# Lecture Notes: A Nanobody Against a Rieske 2Fe-2S Domain Protein

The target is the Rieske 2Fe-2S domain-containing protein from *Thiomicrorhabdus*, and the binder is a nanobody.

Target sequence: MNRRELLKACGMGVAASFVPQFLVHASEIAFPKSLLTKEDGSPLRSKDIQVKTEYQFPYPYKSTPCFLIDMGAPLKQAELSEENGSKYKWLGGSGPHQSVVAFLAICPHQLQYPNKNFSMINFNPKHSDVAEGPGMITCCAHNSVYDPTKGGKVMKGPATNPLTAVKLEYNAAKDEYWAVALYGHDLVADFFKAYKRDLKKEYGRSGYKEMSSDKTAVVLGKSVSAMKNLC

Starting binder sequence: QVQLQESGGGLVQAGGSLRLSCAASGITAEIELIAWYRQTPGKQRERIAIIVRKSNPYYVDSVKGRFTISRDDAKNTMYLQMNSLIPEDTAVYYCNLKTVIGGEASEFWGRGTQVTVSS

Predicted starting complex, target first:
């Protein structure tokens, strides 16, 4: 945000005139836009996304996994809070039915993520041992439960921050999904620090910090890790 | 072939302490998690403590602050230090370990050791 935008906000009142809408956008980190595609490189269309099915794609880095899930019902905006008390507005569902959500597939508690060998954080469309109900993202390392219909809000367990949200722009004329930003809890630097050695081994010395290209392929989550639900 | 053997169980008065050990042999892959479970008759086995690689230990509320999970990599041995024991801690205690080799996960269990806490 530039100085001119701040002056316009302040010009509507006294020194305490920062507008809450301004704070909502301050939690957003924009990245180069990436078109979500099928594995063959063609655009991912709404008909390609099965309801209540875990898909994954890398964004904004080649090494940062994301969930893509169609929850099958329209999802409204909601206000969420980070552990430090910072508030932000989750933007609800995307797509023609406002039902498609995307989050970093990185547990905000202690940064478990799906690697090529296994995952401890997964979407469970039906019952899971960790959650009391269906349709939750769960991390079985410490039994954290996140509700994708509520913007990745923590429902149970030791996690204190919601899942980091991926901002999707939906082009209705083309039926295209674009990943454009991360917002909410910022954990990417911590993730790189915690897993630097593992990520270098998987993606190469500098490859894990490479940005996703202008297109990123969406795959079934079960195809990413050899073992889903390690615990 | 991975084998786990628990030791250190027994009878103890309430307020006392025990240290359970779990010796692991035959480990050829990196250990992704280690955990302690307990089971009372007629109930499902409960995970009470866990260490996942690259993360801090985690405990269920009923044992937090009283029990400590740890490992000694040089000896391939994991421990459960149990302090301030209460009769409700009476159970069979099991160690659990998971490894991943070539994209295949393997889970290993010890045979269990009885802990009995008398009032």
């Amino acid at each position: 945000m530039n100085r001119r935008e701040l002056l316009k906000a302040c010009g509507m009142g006294v020194a305490a005139s920062f507008v809450p809408q301004f704070l909502v956008h301050a939690s957003e980190i924009a990245f180069p836009k990436s078109l979500l595609t099928k594995e063959d490189g063609s655009p991912l269309r709404s008909k390609d996304i099965q309801v209540k099915t875990e898909y994954q794609f890398p964004y904004p880095y080649k090494s940062t996994p994301c969930f893509l899930i169609d929850m099958g019902a329209p999802l409204k905006q909601a206000e969420l809070s980070e552990e430090n008390g910072s508030k932000y507005k989750w933007l609800g569902g995307s797509g023609p039915h406002q039902s498609v959500v995307a989050f970093l597939a990185i547990c905000p508690h202690q940064l478990q993520y799906p690697n090529k060998n296994f995952s401890m954080i997964n979407f469970n469309p039906k019952h899971s041992d960790v959650a009391e109900g269906p349709g939750m993202i769960t991390c079985c390392a410490h039994n954290s439960v996140y509700d994708p219909t509520k913007g990745g809000k923590v429902m149970k367990g030791p996690a204190t921050n919601p899942l980091t949200a991926v901002k999707l722009e939906y082009n209705a004329a083309k039926d295209e999904y674009w990943a454009v930003a991360l917002y909410g809890h910022d954990l990417v630097a911590d993730f790189f620090k915690a897993y630097k050695r593992d990520l270098k081994k998987e993606y190469g010395r500098s490859g894990y910090k490479e940005m996703s290209s202008d297109k990123t392929a969406v795959v079934l989550g079960k195809s990413v890790s050899a073992m889903k639900n390690l615990c | 072939q991975v084998q786990l053997q628990e030791s250190g169980g027994g009878l103890v008065q309430a307020g006392g302490s025990l240290r359970l050990s779990c010796a692991a042999s035959g480990i050829t892959a990196e250990i992704e998690l280690i955990a302690w479970y307990r089971q009372t008759p007629g109930k499902q086995r409960e995970r009470i403590a866990i260490i996942v690689r690259k993360s801090n230990p985690y405990y269920v509320d009923s044992v937090k602050g009283r029990f400590t999970i740890s490992r000694d990599d040089a000896k391939n041995t994991m421990y459960l230090q149990m302090n301030s024991l209460i009769p409700e801690d009476t159970a069979v205690y099991y160690c659990n370990l998971k490894t991943v080799i070539g994209g295949e996960a393997s889970e290993f269990w010890g045979r269990g050791t009885q802990v009995t806490v008398s009032s």

The structures here are computed models, and the verdicts on binding were computed from them too; nothing was measured. Binder residues are numbered sequentially along the chain, not by an antibody scheme.

## Mutant 1: I50L, S55G, Y58R

Against the target, the I50L/S55G/Y58R form was predicted to perform on a par with the parent sequence, which was therefore kept. In the parent, the binder's I50 lightly touched the target's A141 and H142, S55 packed against Q110, and Y58 lay on H142 and P158. L50 and G55 had no steady contact. R58 hydrogen-bonded to N143 and to the backbone of C140, but the binder shifted and its R47 lost hydrogen bonds to those same two residues. One arginine may simply have taken over the other's role, leaving little net change.

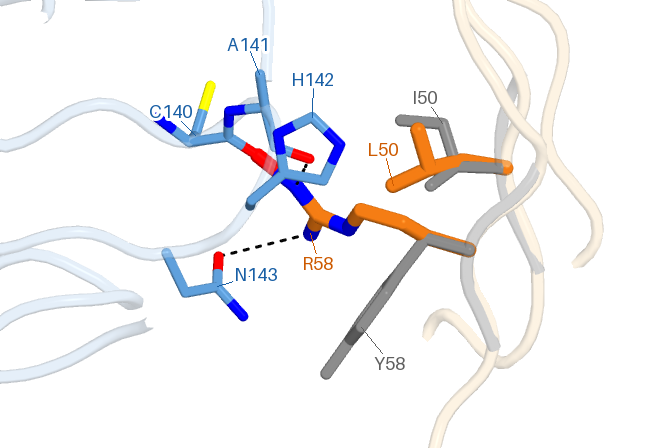
Close-up of Y58R and I50L with the old binder laid onto the new pose, old side chains gray, new ones orange, and target residues C140, A141, H142 and N143 blue. Here and below, any dashes link polar atoms that lie close in one sampled model; the discussion ignores those that don't recur across predictions.

## Mutant 2: R53Y, A105N

With R53Y and A105N in place, the binder's affinity for the target was predicted to fall, and the parent sequence stayed. The binder's R53 had formed a salt bridge with the target's D198. Y53 packed on D198 and hydrogen-bonded to it, and its backbone bonded to Q112. N105 still packed on M227, as A105 had. Elsewhere, the binder's R47 lost its hydrogen bond to N143, and V100 its packing on F118. A neutral tyrosine cannot replace arginine's charge pairing with D198, which may explain part of the drop, though the two replacements were not separated.

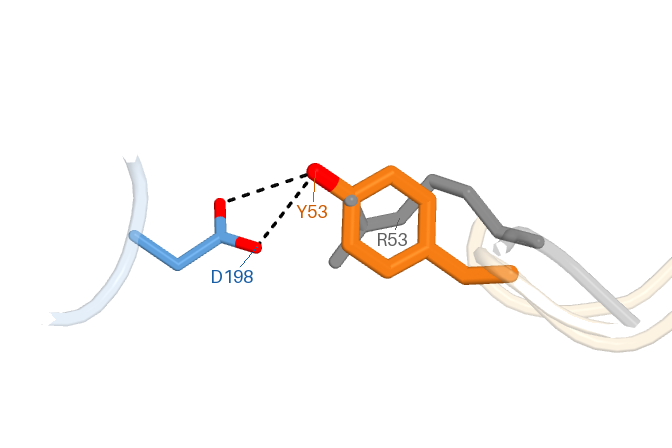
Close-up of R53Y with target residue D198.

## Mutant 3: K54D, S55Y, N56E

The binder bearing K54D, S55Y and N56E was predicted to stick to the target worse than the parent sequence, which was retained. In that parent, the binder's K54 packed on the target's Y195 and formed a salt bridge with D198, S55 packed on Q110, and N56 packed on Q110 while its backbone hydrogen-bonded there. The model of the mutant was too uncertain for its new contacts to be read. K54D places a negative charge where a positive one had faced the acidic D198, so repulsion is a plausible contributor, but the three replacements came together.

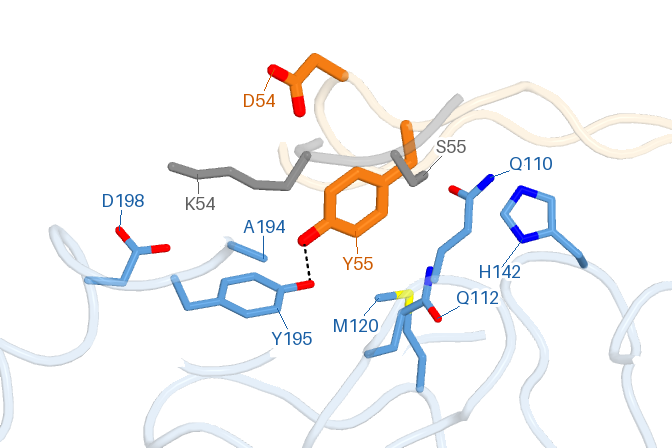
Close-up of S55Y and K54D with target residues Q110, Q112, M120, H142, A194, Y195 and D198.

## Mutant 4: N56F, Y58M

Against the target, the N56F/Y58M form was predicted to perform worse than the parent sequence, so it was not carried forward. The binder's N56 had packed on the target's Q110 and bonded to it through its backbone; Y58 had packed on H142 and P158. Where F56 and M58 would sit could not be modelled reliably, so contacts do not explain the result, nor do they show which replacement mattered more.

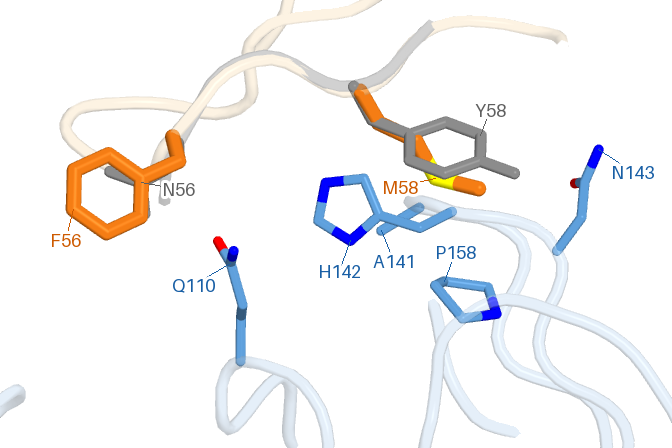
Close-up of Y58M and N56F, the variant laid onto the earlier design's pose, with target residues Q110, A141, H142, N143 and P158.

## Mutant 5: I50L, G103R

With I50L and G103R, the binder's affinity for the target was predicted to hold steady, and the parent sequence remained in use. Both sites lay at the margin. L50 made slight contact with the target's C140 and A141, where I50 had touched A141 and H142; R103 grazed A226, where G103 had also touched N117 and M227. The binder shifted: its R53 gained packing on F118 and Y58 a hydrogen bond to N143, while R47 lost its bonds to N143 and the C140 backbone, and Y58 left P158. Such light contacts at both sites may be why the replacements made little difference.

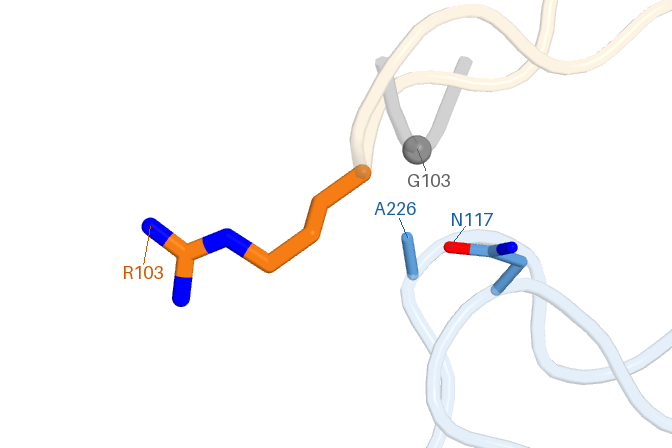
Close-up of G103R with target residues N117 and A226.

## Mutant 6: L33I, N56L

The binder bearing L33I and N56L was predicted to stick to the target better than the parent sequence, and it became the new parent. The binder's L33 had packed on the target's L230 and C231; I33 packed on F118 and M120 instead. L56 kept the packing on Q110 and the backbone hydrogen bond there, and added a backbone bond to H142. As the pose shifted, the binder's V52 packed on Q112, and K98 exchanged its contacts with L230 for packing on M227 and a hydrogen bond to N229. Y58 lost P158. A greasy I33 suits the nonpolar F118 and M120, which may have helped, but neither replacement can be credited alone.

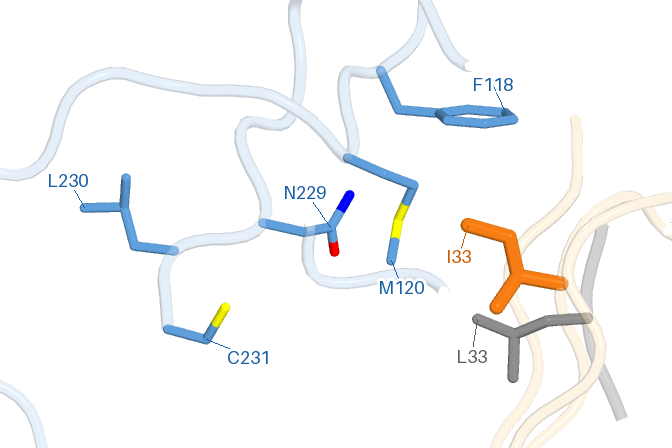
Close-up of L33I with target residues F118, M120, N229, L230 and C231.

## Mutant 7: L56D

Against the target, the L56D form was predicted to perform far better than the parent sequence, and it took over as parent. This replacement stood alone, so the gain belongs to it. D56 kept everything L56 had: packing on the target's Q110 and backbone hydrogen bonds to Q110 and H142. It added a side-chain hydrogen bond to Q110. Leucine's side chain cannot form one, so a polar match with the glutamine is the likely benefit.

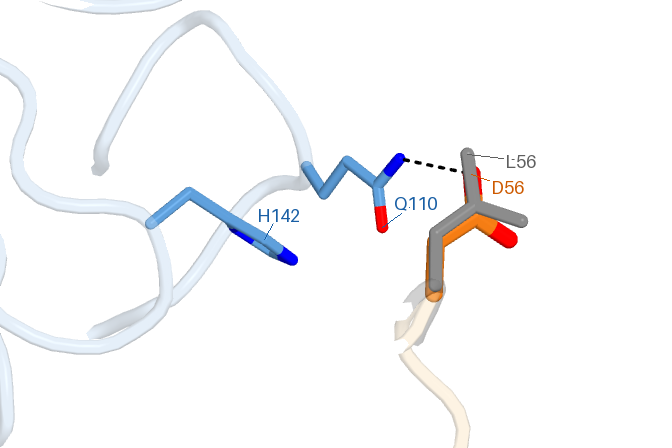
Close-up of L56D with target residues Q110 and H142.

## Mutant 8: P57L

With P57L, the binder's affinity for the target was predicted to fall, and the parent sequence stayed. The binder's P57 had only brushed the target's H142, whereas L57 formed a backbone hydrogen bond to it. E32 also gained packing and a hydrogen bond at N117, and R47 a bond to the A141 backbone. Against this, V52 lost A141, S55 lost its packing on Q110, and D56 lost its backbone bond to Q110. The weaker hold on Q110 may have outweighed the new bonds.

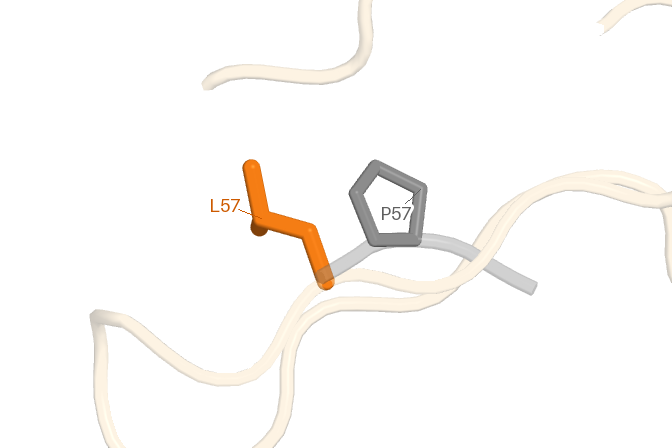
Close-up of P57L, with no target residue close enough to be drawn.

## Mutant 9: D56T, T99K

The binder bearing D56T and T99K was predicted to stick to the target worse than the parent sequence, which was kept. T56 matched D56 closely: it packed on the target's Q110, kept both backbone hydrogen bonds, and its side chain bonded to Q110 and H142. K99 grazed M227, where T99 had grazed F118. The binder's V52 gained packing on F118, but K98 and A105 lost theirs. Hydrogen bonds at position 56 therefore do not explain the fall; reduced packing on the aromatic F118 may have contributed.

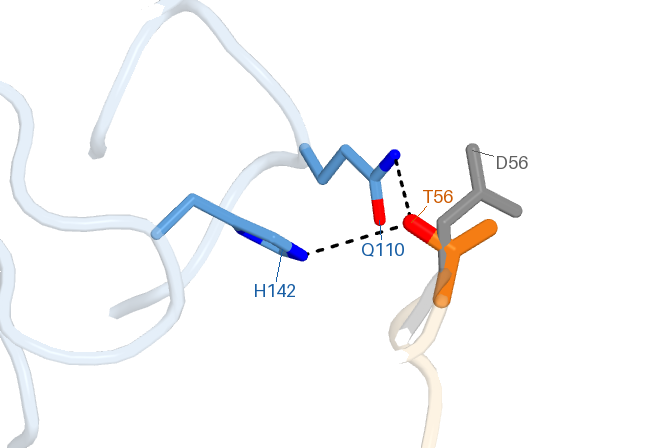
Close-up of D56T with target residues Q110 and H142.

## Mutant 10: E32V, S106N

Against the target, the E32V/S106N form was predicted to perform far worse than the parent sequence, so the parent was unchanged. V32 packed on the target's F118, as E32 had, and also on L230. N106 lost the slight touch S106 had made with F118 and M227. The pose shifted: the binder's I33 moved from F118 to L230, Y58 packed on P158, and K98 bonded to the L230 backbone. D56 lost both its side-chain hydrogen bond to Q110 and its packing there. That loss of a polar anchor is a reasonable suspect, though the two replacements cannot be separated.

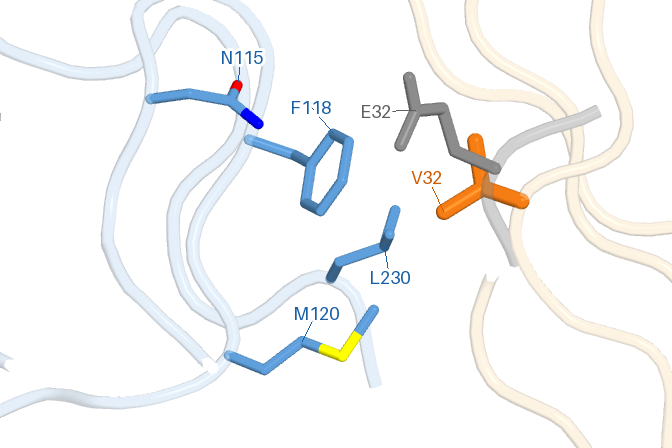
Close-up of E32V with target residues N115, F118, M120 and L230.

## Mutant 11: R53D, Y58H

With R53D and Y58H, the binder's affinity for the target was predicted to fall, and the parent sequence stayed. In this parent, the binder's R53 only skimmed the target's Q112, Y113, N115 and Y195; D53 skimmed F118. H58 kept Y58's packing on H142 and N143 and added a hydrogen bond to N143. The binder's E32 bonded to N117, V52 exchanged Q112 for F118, and K54 formed a salt bridge with D198, while K98 lost F118 and A105 lost N117. Swapping a positive for a negative charge in the neighbourhood of D198 may have been unfavourable, but the pair was tested together.

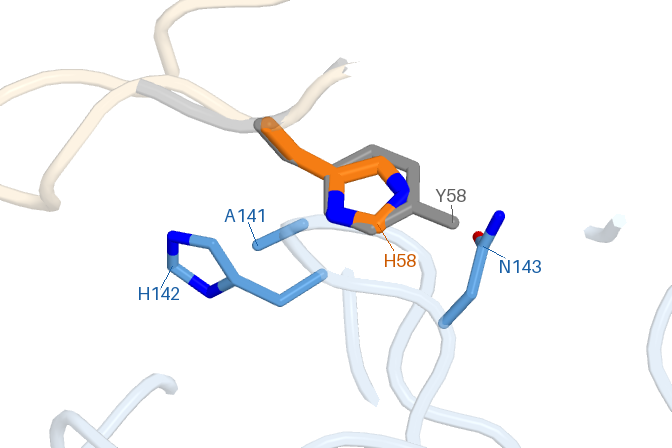
Close-up of Y58H with target residues A141, H142 and N143.

## Mutant 12: K54W, T99L, A105F

The binder bearing K54W, T99L and A105F was predicted to stick to the target as well as the parent sequence, which was retained. W54 lightly touched the target's D198, where K54 had no steady contact; L99 lost T99's faint touch on F118. F105 packed on N117, F118 and M227, just as A105 had. The binder's V52 and R53 gained packing on F118, while K98 lost F118 and its bond to N229, and V100 lost N117. The larger side chains brought little new contact, and gains and losses may have cancelled.

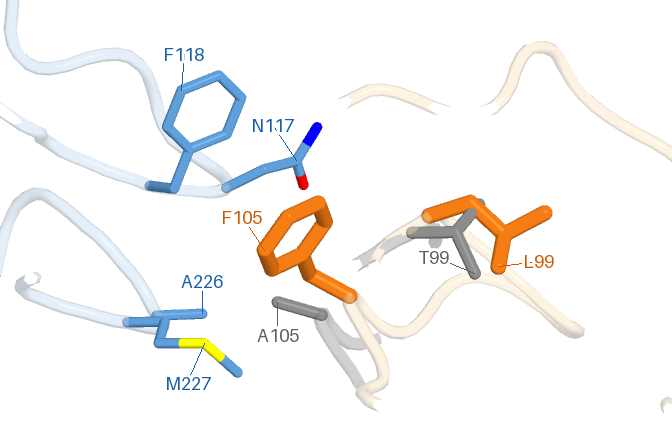
Close-up of A105F and T99L with target residues N117, F118, A226 and M227.

## Mutant 13: V52A, G103D, E107D

Against the target, the V52A/G103D/E107D form was predicted to perform better than the parent sequence, and it became the new parent. The binder's V52 had packed on the target's Q112, M120 and A141; the smaller A52 only brushed them. D103 touched N117 as lightly as G103 had, and D107 packed on M227, which E107 had barely met. The binder's R53 gained a backbone hydrogen bond to Q112, and S55 exchanged packing on Q110 for a hydrogen bond to Q112. I33 lost F118, and K98 its bond to N229. The new polar contacts at Q112 may have repaid the lost packing, but no single replacement earns the credit.

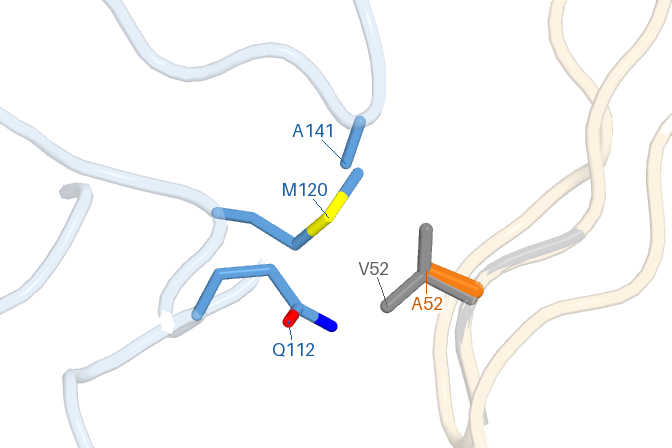
Close-up of V52A with target residues Q112, M120 and A141.

## Mutant 14: Y58R

With Y58R alone, the binder's affinity for the target was predicted to fall sharply, and the parent sequence stayed. The binder's Y58 had packed on the target's H142 and N143 and hydrogen-bonded to N143. The placement of R58 was too uncertain to read. Arginine lacks tyrosine's aromatic ring, a likely loss beside H142. The same replacement had been tolerated in the first mutant, in other company and a shifted pose, so its cost seems to depend on the surrounding design.

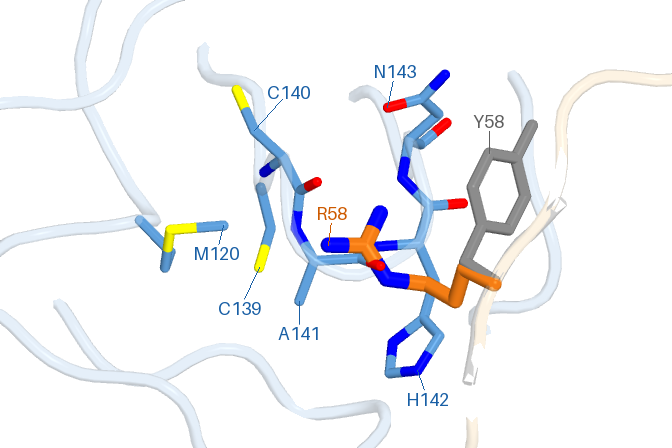
Close-up of Y58R, the variant laid onto the earlier design's pose, with target residues M120, C139, C140, A141, H142 and N143.

## Mutant 15: S55D, D56I

The binder bearing S55D and D56I was predicted to stick to the target far worse than the parent sequence, so it was not adopted. D55 kept S55's hydrogen bond to the target's Q112. I56 packed on Q110 and H142 and kept the backbone bond to H142, but lost both hydrogen bonds to Q110. The binder's I33 regained F118, while R53 lost its backbone bond to Q112, and K98 and V100 lost F118. Isoleucine's side chain cannot hydrogen-bond, which fits the earlier gain from L56D, although S55D may also have played a part.

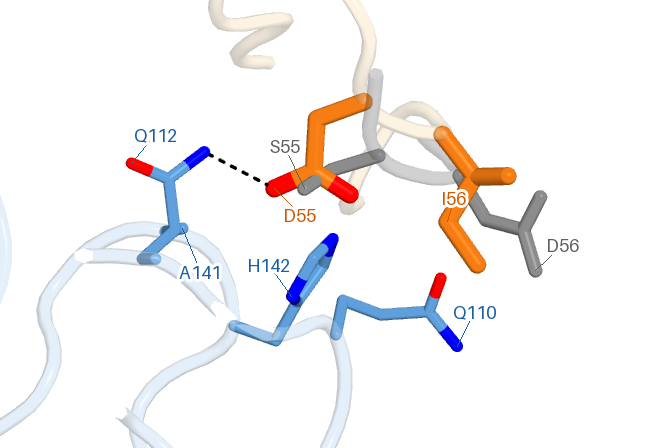
Close-up of S55D and D56I with target residues Q110, Q112, A141 and H142.

## The Best Design

The best design was the V52A/G103D/E107D mutant, which also carried L33I and D56 from earlier rounds. It was predicted to bind far better than the starting sequence.

Final binder sequence: QVQLQESGGGLVQAGGSLRLSCAASGITAEIEIIAWYRQTPGKQRERIAIIARKSDPYYVDSVKGRFTISRDDAKNTMYLQMNSLIPEDTAVYYCNLKTVIGDEASDFWGRGTQVTVSS

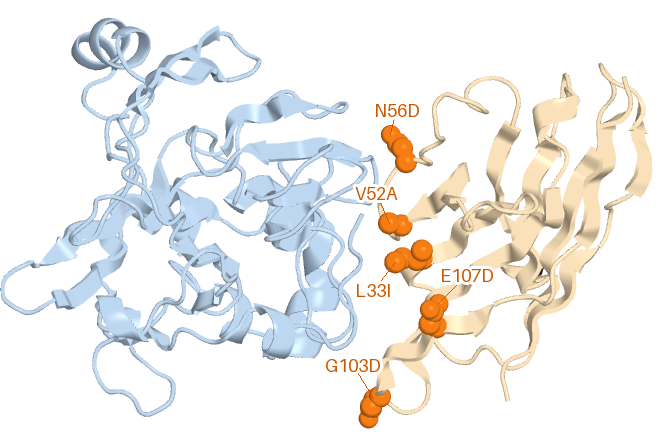
The whole final complex, target pale blue and binder pale orange, with the side chains that differ from the start as orange spheres.

## What This Target Wants from a Binder

The predictions favor a polar, preferably acidic, side chain at binder position 56, facing the target's Q110. D56 clearly beat L56 in a direct comparison. Threonine and isoleucine there came with lower predictions, but each had a companion replacement.

At position 58, they favor tyrosine, which packs on H142 and N143 and hydrogen-bonds to N143. Arginine was strongly disfavored in the later design, despite being tolerated earlier; methionine and histidine appeared only in weaker pairs.

Near the acidic D198, positive charge looks sensible at positions 53 and 54. In the final model, R53 forms a salt bridge with D198, and K54 packs on Y195. Aspartate at either site appeared only in weaker mutants, but always with other replacements, and tryptophan at 54 was tolerated in company.

The middle of the interface favors nonpolar packing: I33 on M120, and V100 and A105 on F118, with K98 and D107 helping to cover M227. More bulk at 105 brought no predicted gain. R47 adds hydrogen bonds to N143 and the C140 backbone.

P57 is best left alone, since leucine there was disfavored by itself. E32 also merits caution, though E32V was never tested without S106N. Above all, the predictions advise against giving up the polar contacts at Q110 for grease.